# Side-chain replacements in a nanobody designed against bacterial thioredoxin

Target sequence: MAENSATVAVTDDSFNQDVLSSSTPVLVDFWATWCGPCKMVAPVLEEIASEKAGDLKVAKIDVDANPATARDFQVVSIPTLILFKDGQPVKRIVGAKGKAALLREIADDLG

Starting nanobody sequence: DVQLQASGGGSVQAGGSLRLSCVASQNISDFSSMGWYRQVPGSQRERVALIVARRTVYAGSVEGRFTISRDNAKNSIYLQMNNLKPEDSAVYYCRAYNFDNYWGQGTQVTVSS

Folding the sequences together gives this model.
Amino acid sequence: MAENSATVAVTDDSFNQDVLSSSTPVLVDFWATWCGPCKMVAPVLEEIASEKAGDLKVAKIDVDANPATARDFQVVSIPTLILFKDGQPVKRIVGAKGKAALLREIADDLG
Amino acid sequence: DVQLQASGGGSVQAGGSLRLSCVASQNISDFSSMGWYRQVPGSQRERVALIVARRTVYAGSVEGRFTISRDNAKNSIYLQMNNLKPEDSAVYYCRAYNFDNYWGQGTQVTVSS
Repeated sequence: MAENSATVAVTDDSFNQDVLSSSTPVLVDFWATWCGPCKMVAPVLEEIASEKAGDLKVAKIDVDANPATARDFQVVSIPTLILFKDGQPVKRIVGAKGKAALLREIADDLG
Repeated sequence: DVQLQASGGGSVQAGGSLRLSCVASQNISDFSSMGWYRQVPGSQRERVALIVARRTVYAGSVEGRFTISRDNAKNSIYLQMNNLKPEDSAVYYCRAYNFDNYWGQGTQVTVSS
């Protein structure tokens, strides 16, 4: 499949390059397969990633498979979204939110 | 208010080493990230090295030659610069972030061939 969905899977090993070194702001979704509310957020994130392509990257990281990154950024509940800008964790959003709420939370950091 | 004091710049011949220091006026554990940037006249500042959440990230041009480190007891970060090249000549700035950006005064590094 050459055509990509709008979100990108990242890992403990790829996080530095894909998130911290990105010149585009990156919204990172910390999730796990057992997390019901995480499933509610996933389609919202696909919409945001598609609409903001070029201005925002949306990455997803499975905390069970990638516990080091969750530990390093003190993610203690899921879903948690962290917006990174120039490698800085500039916004943290805990819990499932709808599309309008998520966009409102991050709007000032994308400008 | 947060103050950052950068020091350790100077002149050195190519292949030499320098160690930059940046001392913060408060506990550096309070910052979500700290790093070093450099700027030559007429160019934008570029990120050289970053510490965030116990991870280190380097610009490709300095990877393997520069090492960023942190000493929480001294409220300091450092940049060990080895195998210096003339293209490393720049004003180096330390930066700290905790919802606001804080910048130190620059320290000049000059590498002669």

The target is a bacterial thioredoxin, a small redox protein. The site combines helical residues such as Asn16, Leu20, Asp72 and Phe73 with a loop containing Asp86 and Gly87, and with strand residues Ile82 and Gln88 to Arg92. In the starting design, the binder's CDR2 loop lies against the helices, its CDR3 loop meets the strand, and its framework residues Tyr37 and Arg47 reach the target's Asp86. Numbering runs sequentially along each chain rather than following an antibody scheme.

All structures and effects on binding described here are computed by structure prediction, not measured in a laboratory. Each step makes one or more replacements in the working design, meaning the best design so far, and is compared with it.

## Step 1: Y97G

With Y97G, the predicted hold of the binder on the target tightens. Tyr97, in CDR3, rests against the target's Gln88 and Val90, whereas glycine makes no lasting contact. The surrounding interface shifts: the binder's Phe99 gains contact with Ile82, and its Ser33 with Pro89. The hydrogen bond from the binder's Tyr37 moves to the backbone of Asp86, while its Arg47 loses a salt bridge to Asp86 and its Thr56 a backbone hydrogen bond to Asn16.

Removing the ring may give CDR3 the room or flexibility to settle better against the strand. Y97G enters the working design.

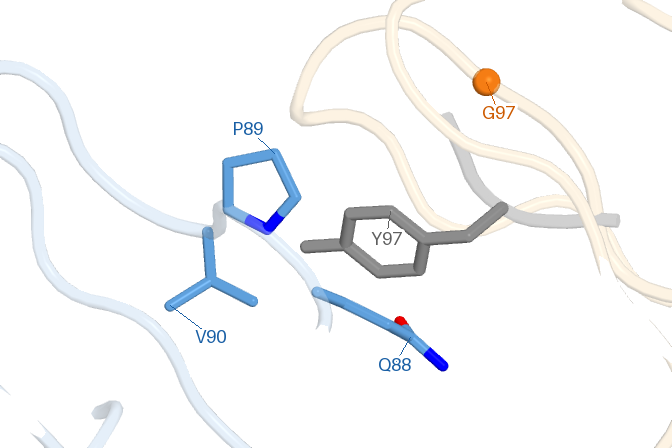
Y97G beside the target's Gln88, Pro89 and Val90, with the old side chain in gray, the new residue in orange and target residues in blue. Here and below, any dashes link polar atoms that lie close in one sampled model; the discussion ignores those that don't recur across predictions.

## Step 2: R54K

The R54K variant is expected to bind about as well as the working design. Arg54, in CDR2, forms a salt bridge with the target's Asp72 but also lies near the like charge of its Arg71. Lysine only grazes Asp72. It remains positively charged, however, and attraction over a longer distance may be enough here. Arg54 stays.

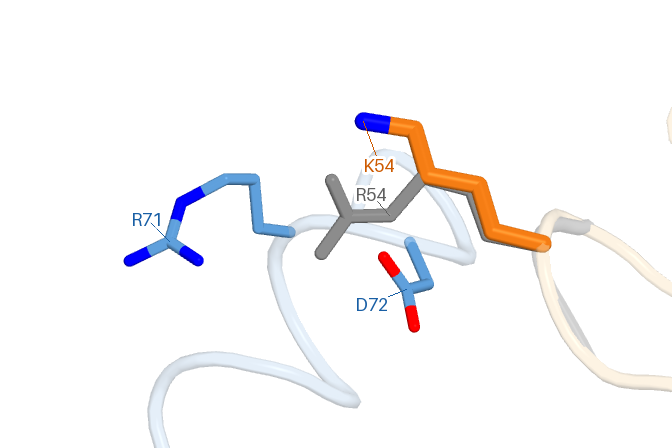
R54K with the target's Arg71 and Asp72.

## Step 3: F99V

F99V greatly weakens predicted binding. Phe99, in CDR3, lies across the target's Ile82, Pro89, Val90, Lys91 and Arg92, a surface to which even the charged residues can contribute nonpolar carbon chains. The valine variant has no reliable modelled pose, so its contacts cannot be described. A short, branched side chain probably cannot cover the same area, and Phe99 is retained.

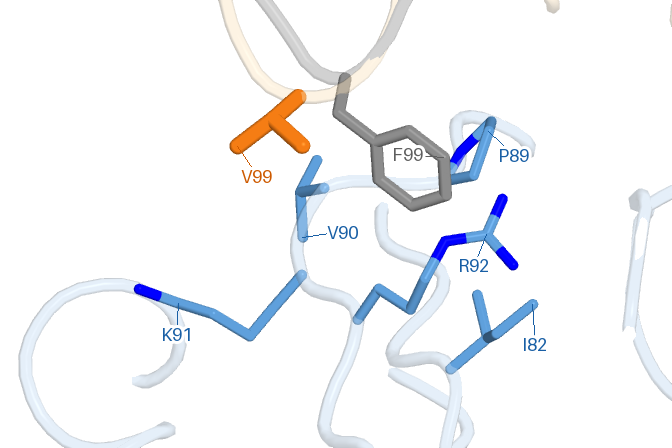
F99V laid onto the working design's pose, with the target's Ile82 and Pro89 to Arg92.

## Step 4: I28L and R55Q

With I28L and R55Q together, the binder's computed grip becomes firmer. Position 28, in CDR1, has no stable target contact with either side chain. In CDR2, Arg55 hydrogen-bonds to the target's Asn16, Thr69 and Asp12 backbone, forms a salt bridge with Asp72, and packs against Phe15, Asn16 and Leu20. Glutamine keeps only the hydrogen bond to Asn16 and the contact with Leu20. The binder's Thr56 regains its backbone bond to Asn16, and its Ser33 loses its packing on Pro89.

The contacts do not readily explain the gain, and neither replacement can be credited alone. Both are carried forward.

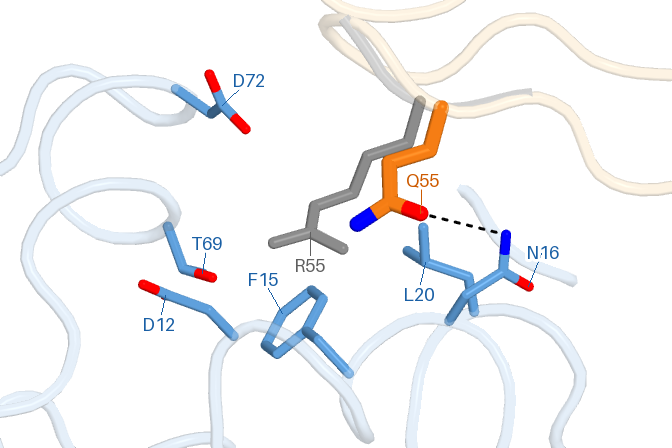
R55Q among the target's Asp12, Phe15, Asn16, Leu20, Thr69 and Asp72.

## Step 5: S32I and F99I

The variant carrying S32I and F99I is predicted to bind more loosely than the working design. In CDR1, Ser32 only brushes the target's Pro89, while isoleucine reaches Phe73 and Gln74. Ile99 keeps contact with Pro89 through Arg92 but loses Ile82. Losing the ring at 99 plausibly outweighs any benefit at 32, although the two effects are not separated. Neither replacement is kept.

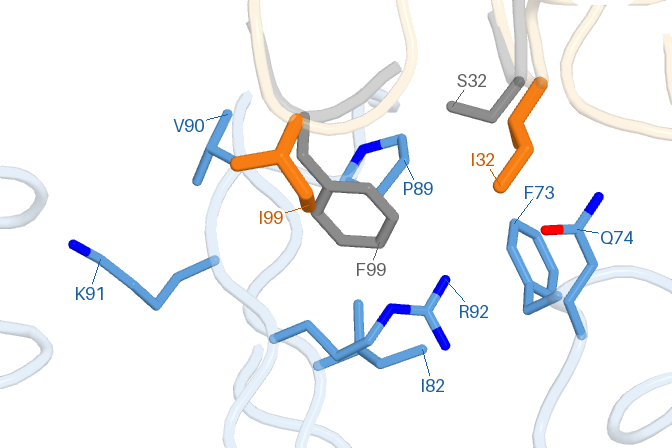
S32I and F99I with the target's Phe73, Gln74, Ile82 and Pro89 to Arg92.

## Step 6: V52L and Q55F

V52L and Q55F, both in CDR2, sharply reduce modelled binding. In the working design, Val52 sits against the target's Leu20 and Phe73, and Gln55 engages Asn16 and Leu20. The variant cannot be placed on the target with confidence. Both new side chains are larger, so crowding against the helices is possible, but this step cannot show which is responsible. The pair is discarded.

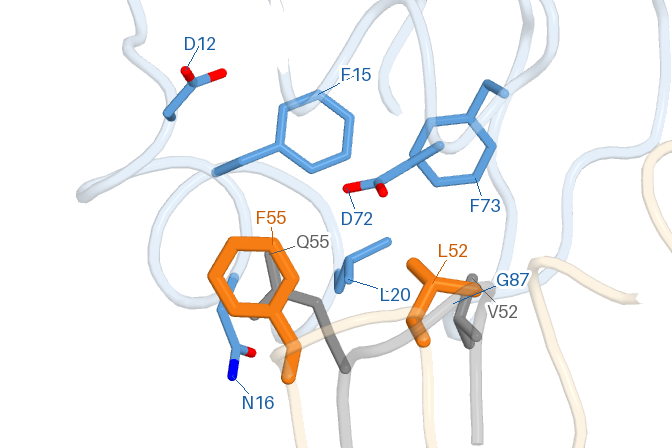
V52L and Q55F with the target's Asp12, Phe15, Asn16, Leu20, Asp72, Phe73 and Gly87.

## Step 7: S33H and F99W

With S33H and F99W, the predicted hold loosens considerably. Ser33, in CDR1, scarcely meets the target's Gln88 and Pro89, whereas histidine packs against both and hydrogen-bonds to Gln88. Trp99 touches the same target residues as phenylalanine. The interface therefore looks richer, and its contacts do not account for the decline. The working design is unchanged.

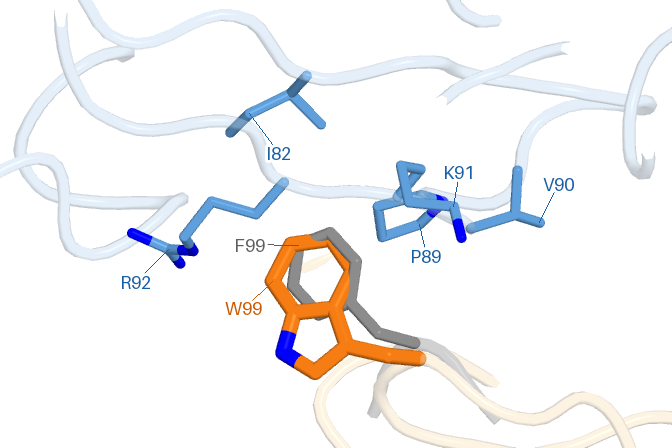
F99W with the target's Ile82 and Pro89 to Arg92.

## Step 8: F99M

The F99M variant is expected to bind far less tightly than the working design. Methionine still lies along the target's Pro89 through Arg92 but, like isoleucine, misses Ile82. A flexible hydrophobic chain seems a poor substitute for a flat, rigid ring on this surface. Phe99 remains.

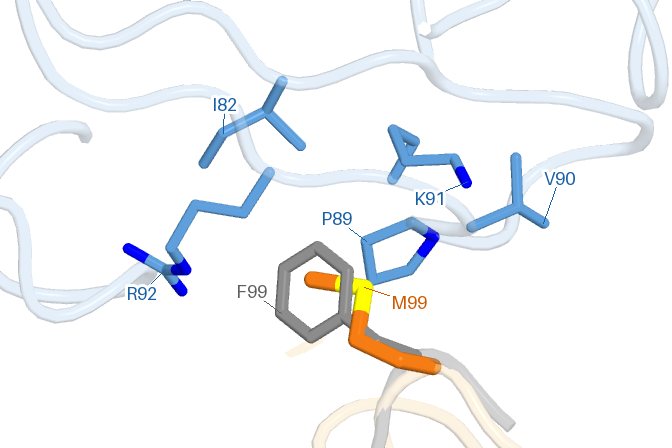
F99M with the target's Ile82 and Pro89 to Arg92.

## Step 9: L50S and R95N

L50S and R95N leave computed binding essentially as it is. Leu50, in CDR2, rests on the target's Gly87, a contact that serine gives up. Arg95, in CDR3, both packs against and hydrogen-bonds to the target's Gln88, and asparagine keeps only the hydrogen bond. Unless the two effects cancel, the lost packing and the charge at 95 appear to contribute little. The pair is not adopted.

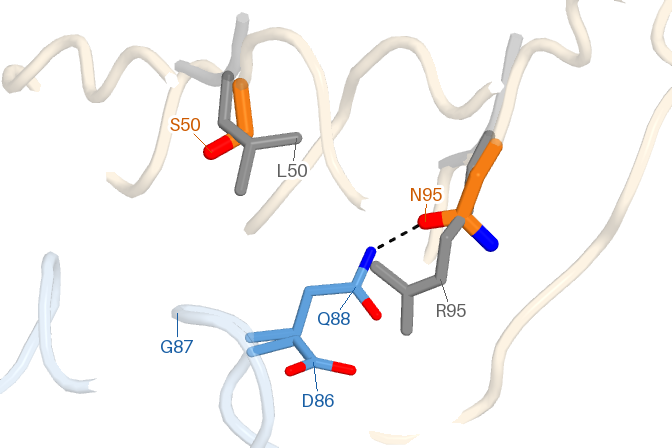
L50S and R95N beside the target's Asp86, Gly87 and Gln88.

## Step 10: R54L and F99M

With R54L and F99M, the binder's predicted grip slackens markedly. The pair removes both the charge that meets the target's Asp72 and the ring that covers its strand, and no dependable pose emerges. Since F99M alone already causes a large decline, this step says little about Leu54. Both replacements are dropped.

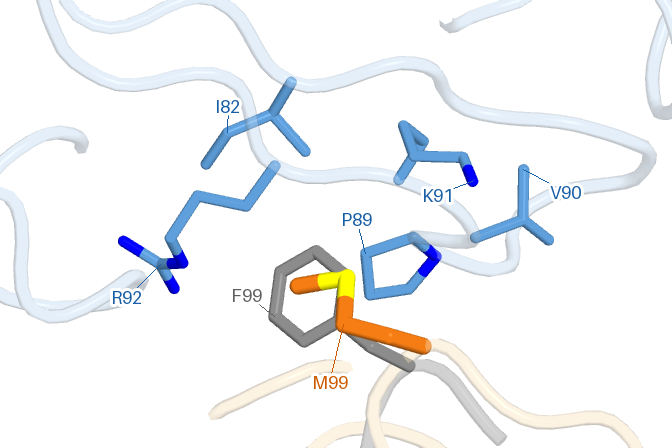
F99M shown with the target's Ile82 and Pro89 to Arg92.

## Step 11: Q55F

With only Q55F, the binder is expected to be on par with the working design. Phenylalanine gives up the hydrogen bond to the target's Asn16 but packs against Phe15, Asn16 and Leu20, apparently an even exchange. Because the ring is tolerated here, the decline in step 6 points to V52L, alone or in combination with it. Gln55 stays.

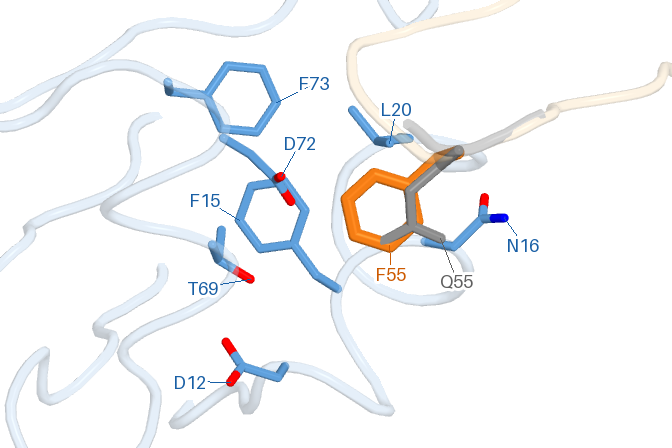
Q55F among the target's Asp12, Phe15, Asn16, Leu20, Thr69, Asp72 and Phe73.

## Step 12: R54L

R54L by itself greatly weakens predicted binding. Arg54 packs against the target's Asp72 and forms a salt bridge with it, whereas leucine hardly reaches it. Lysine made similarly little contact without a penalty, which suggests that positive charge near Asp72 matters more than a close salt bridge. Arg54 is retained.

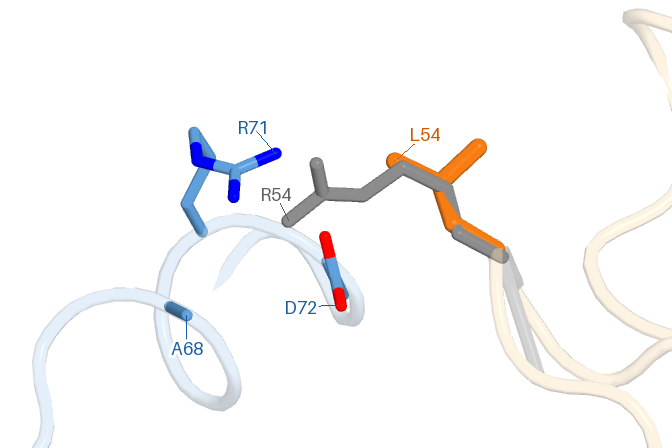
R54L with the target's Ala68, Arg71 and Asp72.

## Step 13: F99Q

With F99Q, the modelled hold on the target becomes much looser. The binder loses the ring that spans the target's Ile82 and Pro89 through Arg92, and its position on the target becomes uncertain. A flexible, polar amide is presumably ill suited to covering this nonpolar surface. The replacement is rejected.

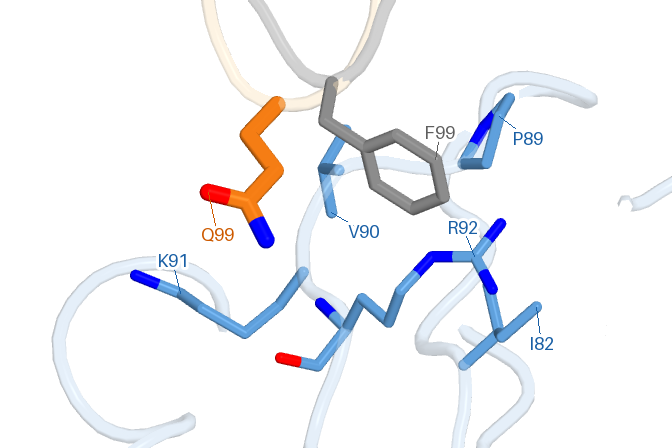
F99Q with the target's Ile82 and Pro89 to Arg92.

## Step 14: F99W

The variant with F99W alone is predicted to bind far more weakly than the working design. Tryptophan again touches every target residue that phenylalanine does, including Ile82, so lost contacts are not the explanation. The larger ring may simply fit less well. F99W is thus sufficient for a decline like that of step 7, leaving the effect of S33H unknown. Phe99 stays.

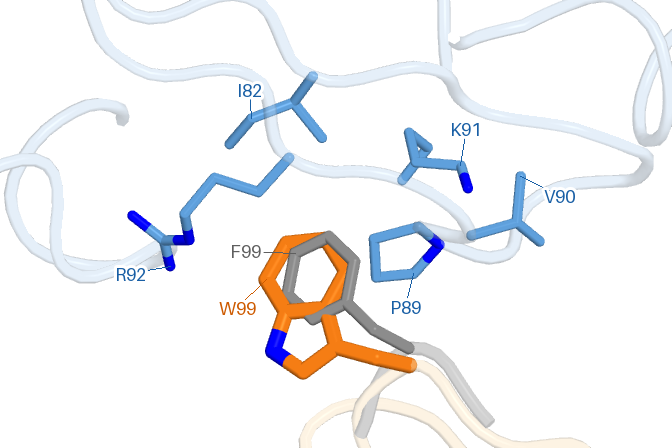
The single replacement F99W with the target's Ile82 and Pro89 to Arg92.

## Step 15: S32L

S32L strengthens computed binding. Where serine only skims the target's Pro89, leucine packs against both Pro89 and Phe73, although the binder's Ala53 loses its own contact with Phe73. Leucine appears to bridge the helical and strand sides of the site with nonpolar surface. Isoleucine in step 5 reached Phe73 but not Pro89, though the accompanying F99I prevents a direct comparison. S32L joins the working design.

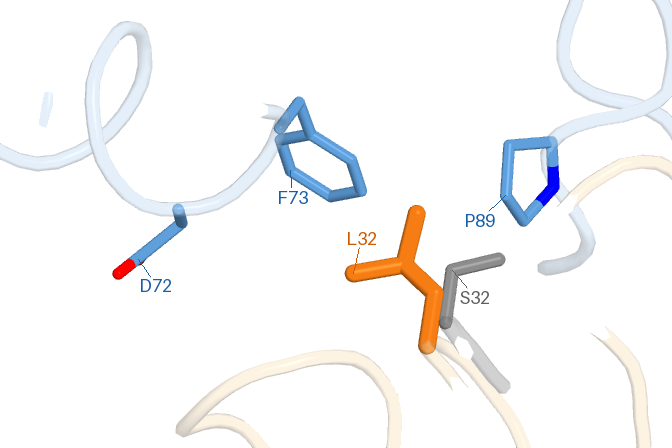
S32L with the target's Asp72, Phe73 and Pro89.

## Step 16: R54N and V57A

With R54N and V57A, both in CDR2, the predicted hold loosens substantially. Asn54 loses the salt bridge and makes only faint contact with the target's Asp72. Val57 packs against the target's Leu20 and Ser21, whereas alanine merely grazes these and Asn16. Elsewhere, the binder's Gln55 loses its hydrogen bond to Asn16 and its Arg47 its packing on Asp86, while its Ser33 and Ala53 regain Pro89 and Phe73, respectively.

Losing the charge at 54 could explain the decline, as with R54L, but the share of V57A is unresolved. Neither is kept.

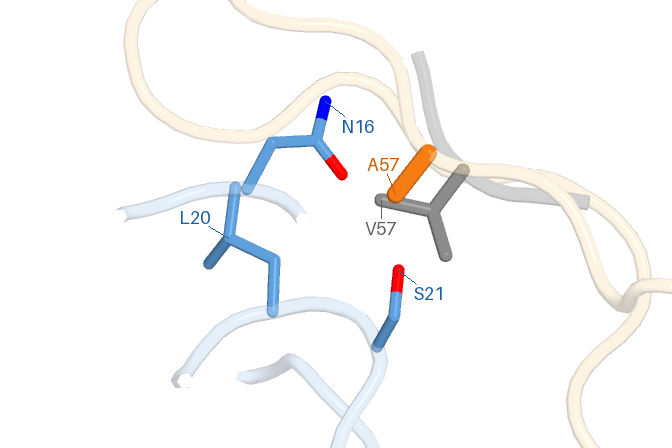
V57A beside the target's Asn16, Leu20 and Ser21.

## The final design

The best design overall is that of step 15, which carries I28L, S32L, R55Q and Y97G. It is predicted to bind far better than the starting nanobody, with moderate confidence in the modelled interface.

Final nanobody sequence: DVQLQASGGGSVQAGGSLRLSCVASQNLSDFLSMGWYRQVPGSQRERVALIVARQTVYAGSVEGRFTISRDNAKNSIYLQMNNLKPEDSAVYYCRAGNFDNYWGQGTQVTVSS

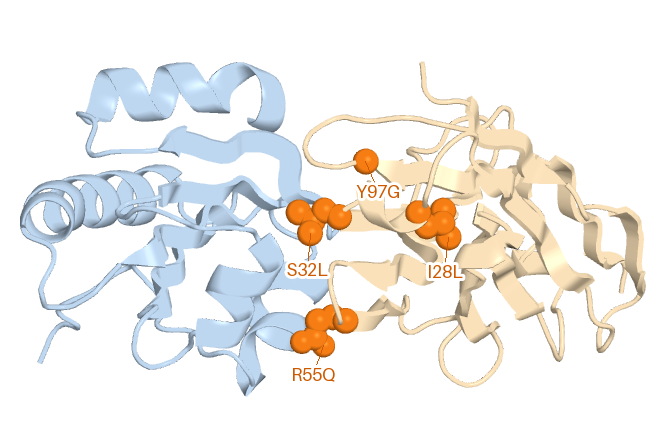
The whole final complex, with the target in pale blue, the binder in pale orange and the side chains that differ from the start as orange spheres.

## What this target wants from a binder

The predictions most clearly favor phenylalanine at binder position 99, across the target's Ile82 and Pro89 through Arg92, and a positive charge at 54, near Asp72, where arginine and lysine perform alike. They also favor leucine at 32, spanning Phe73 and Pro89, and glycine over tyrosine at 97. Valines at 52 and 57 cover the target's Leu20 and are prudently kept, although each was changed only as part of a pair.

Position 55 accepts glutamine or phenylalanine, and glutamine improves on arginine when accompanied by I28L. Positions 50 and 95 together tolerate smaller, polar residues. The framework's Tyr37 and Arg47 supply hydrogen bonds to the target's Asp86 backbone and Gln88, and to its backbone from Leu20 to Ser22, respectively, but their importance is untested.

The predictions argue against aliphatic, polar or larger aromatic residues at 99, against neutral residues at 54 and, more tentatively, against added bulk at 52. Throughout, they appear to reward the fit and charge of particular side chains more than an abundance of contacts.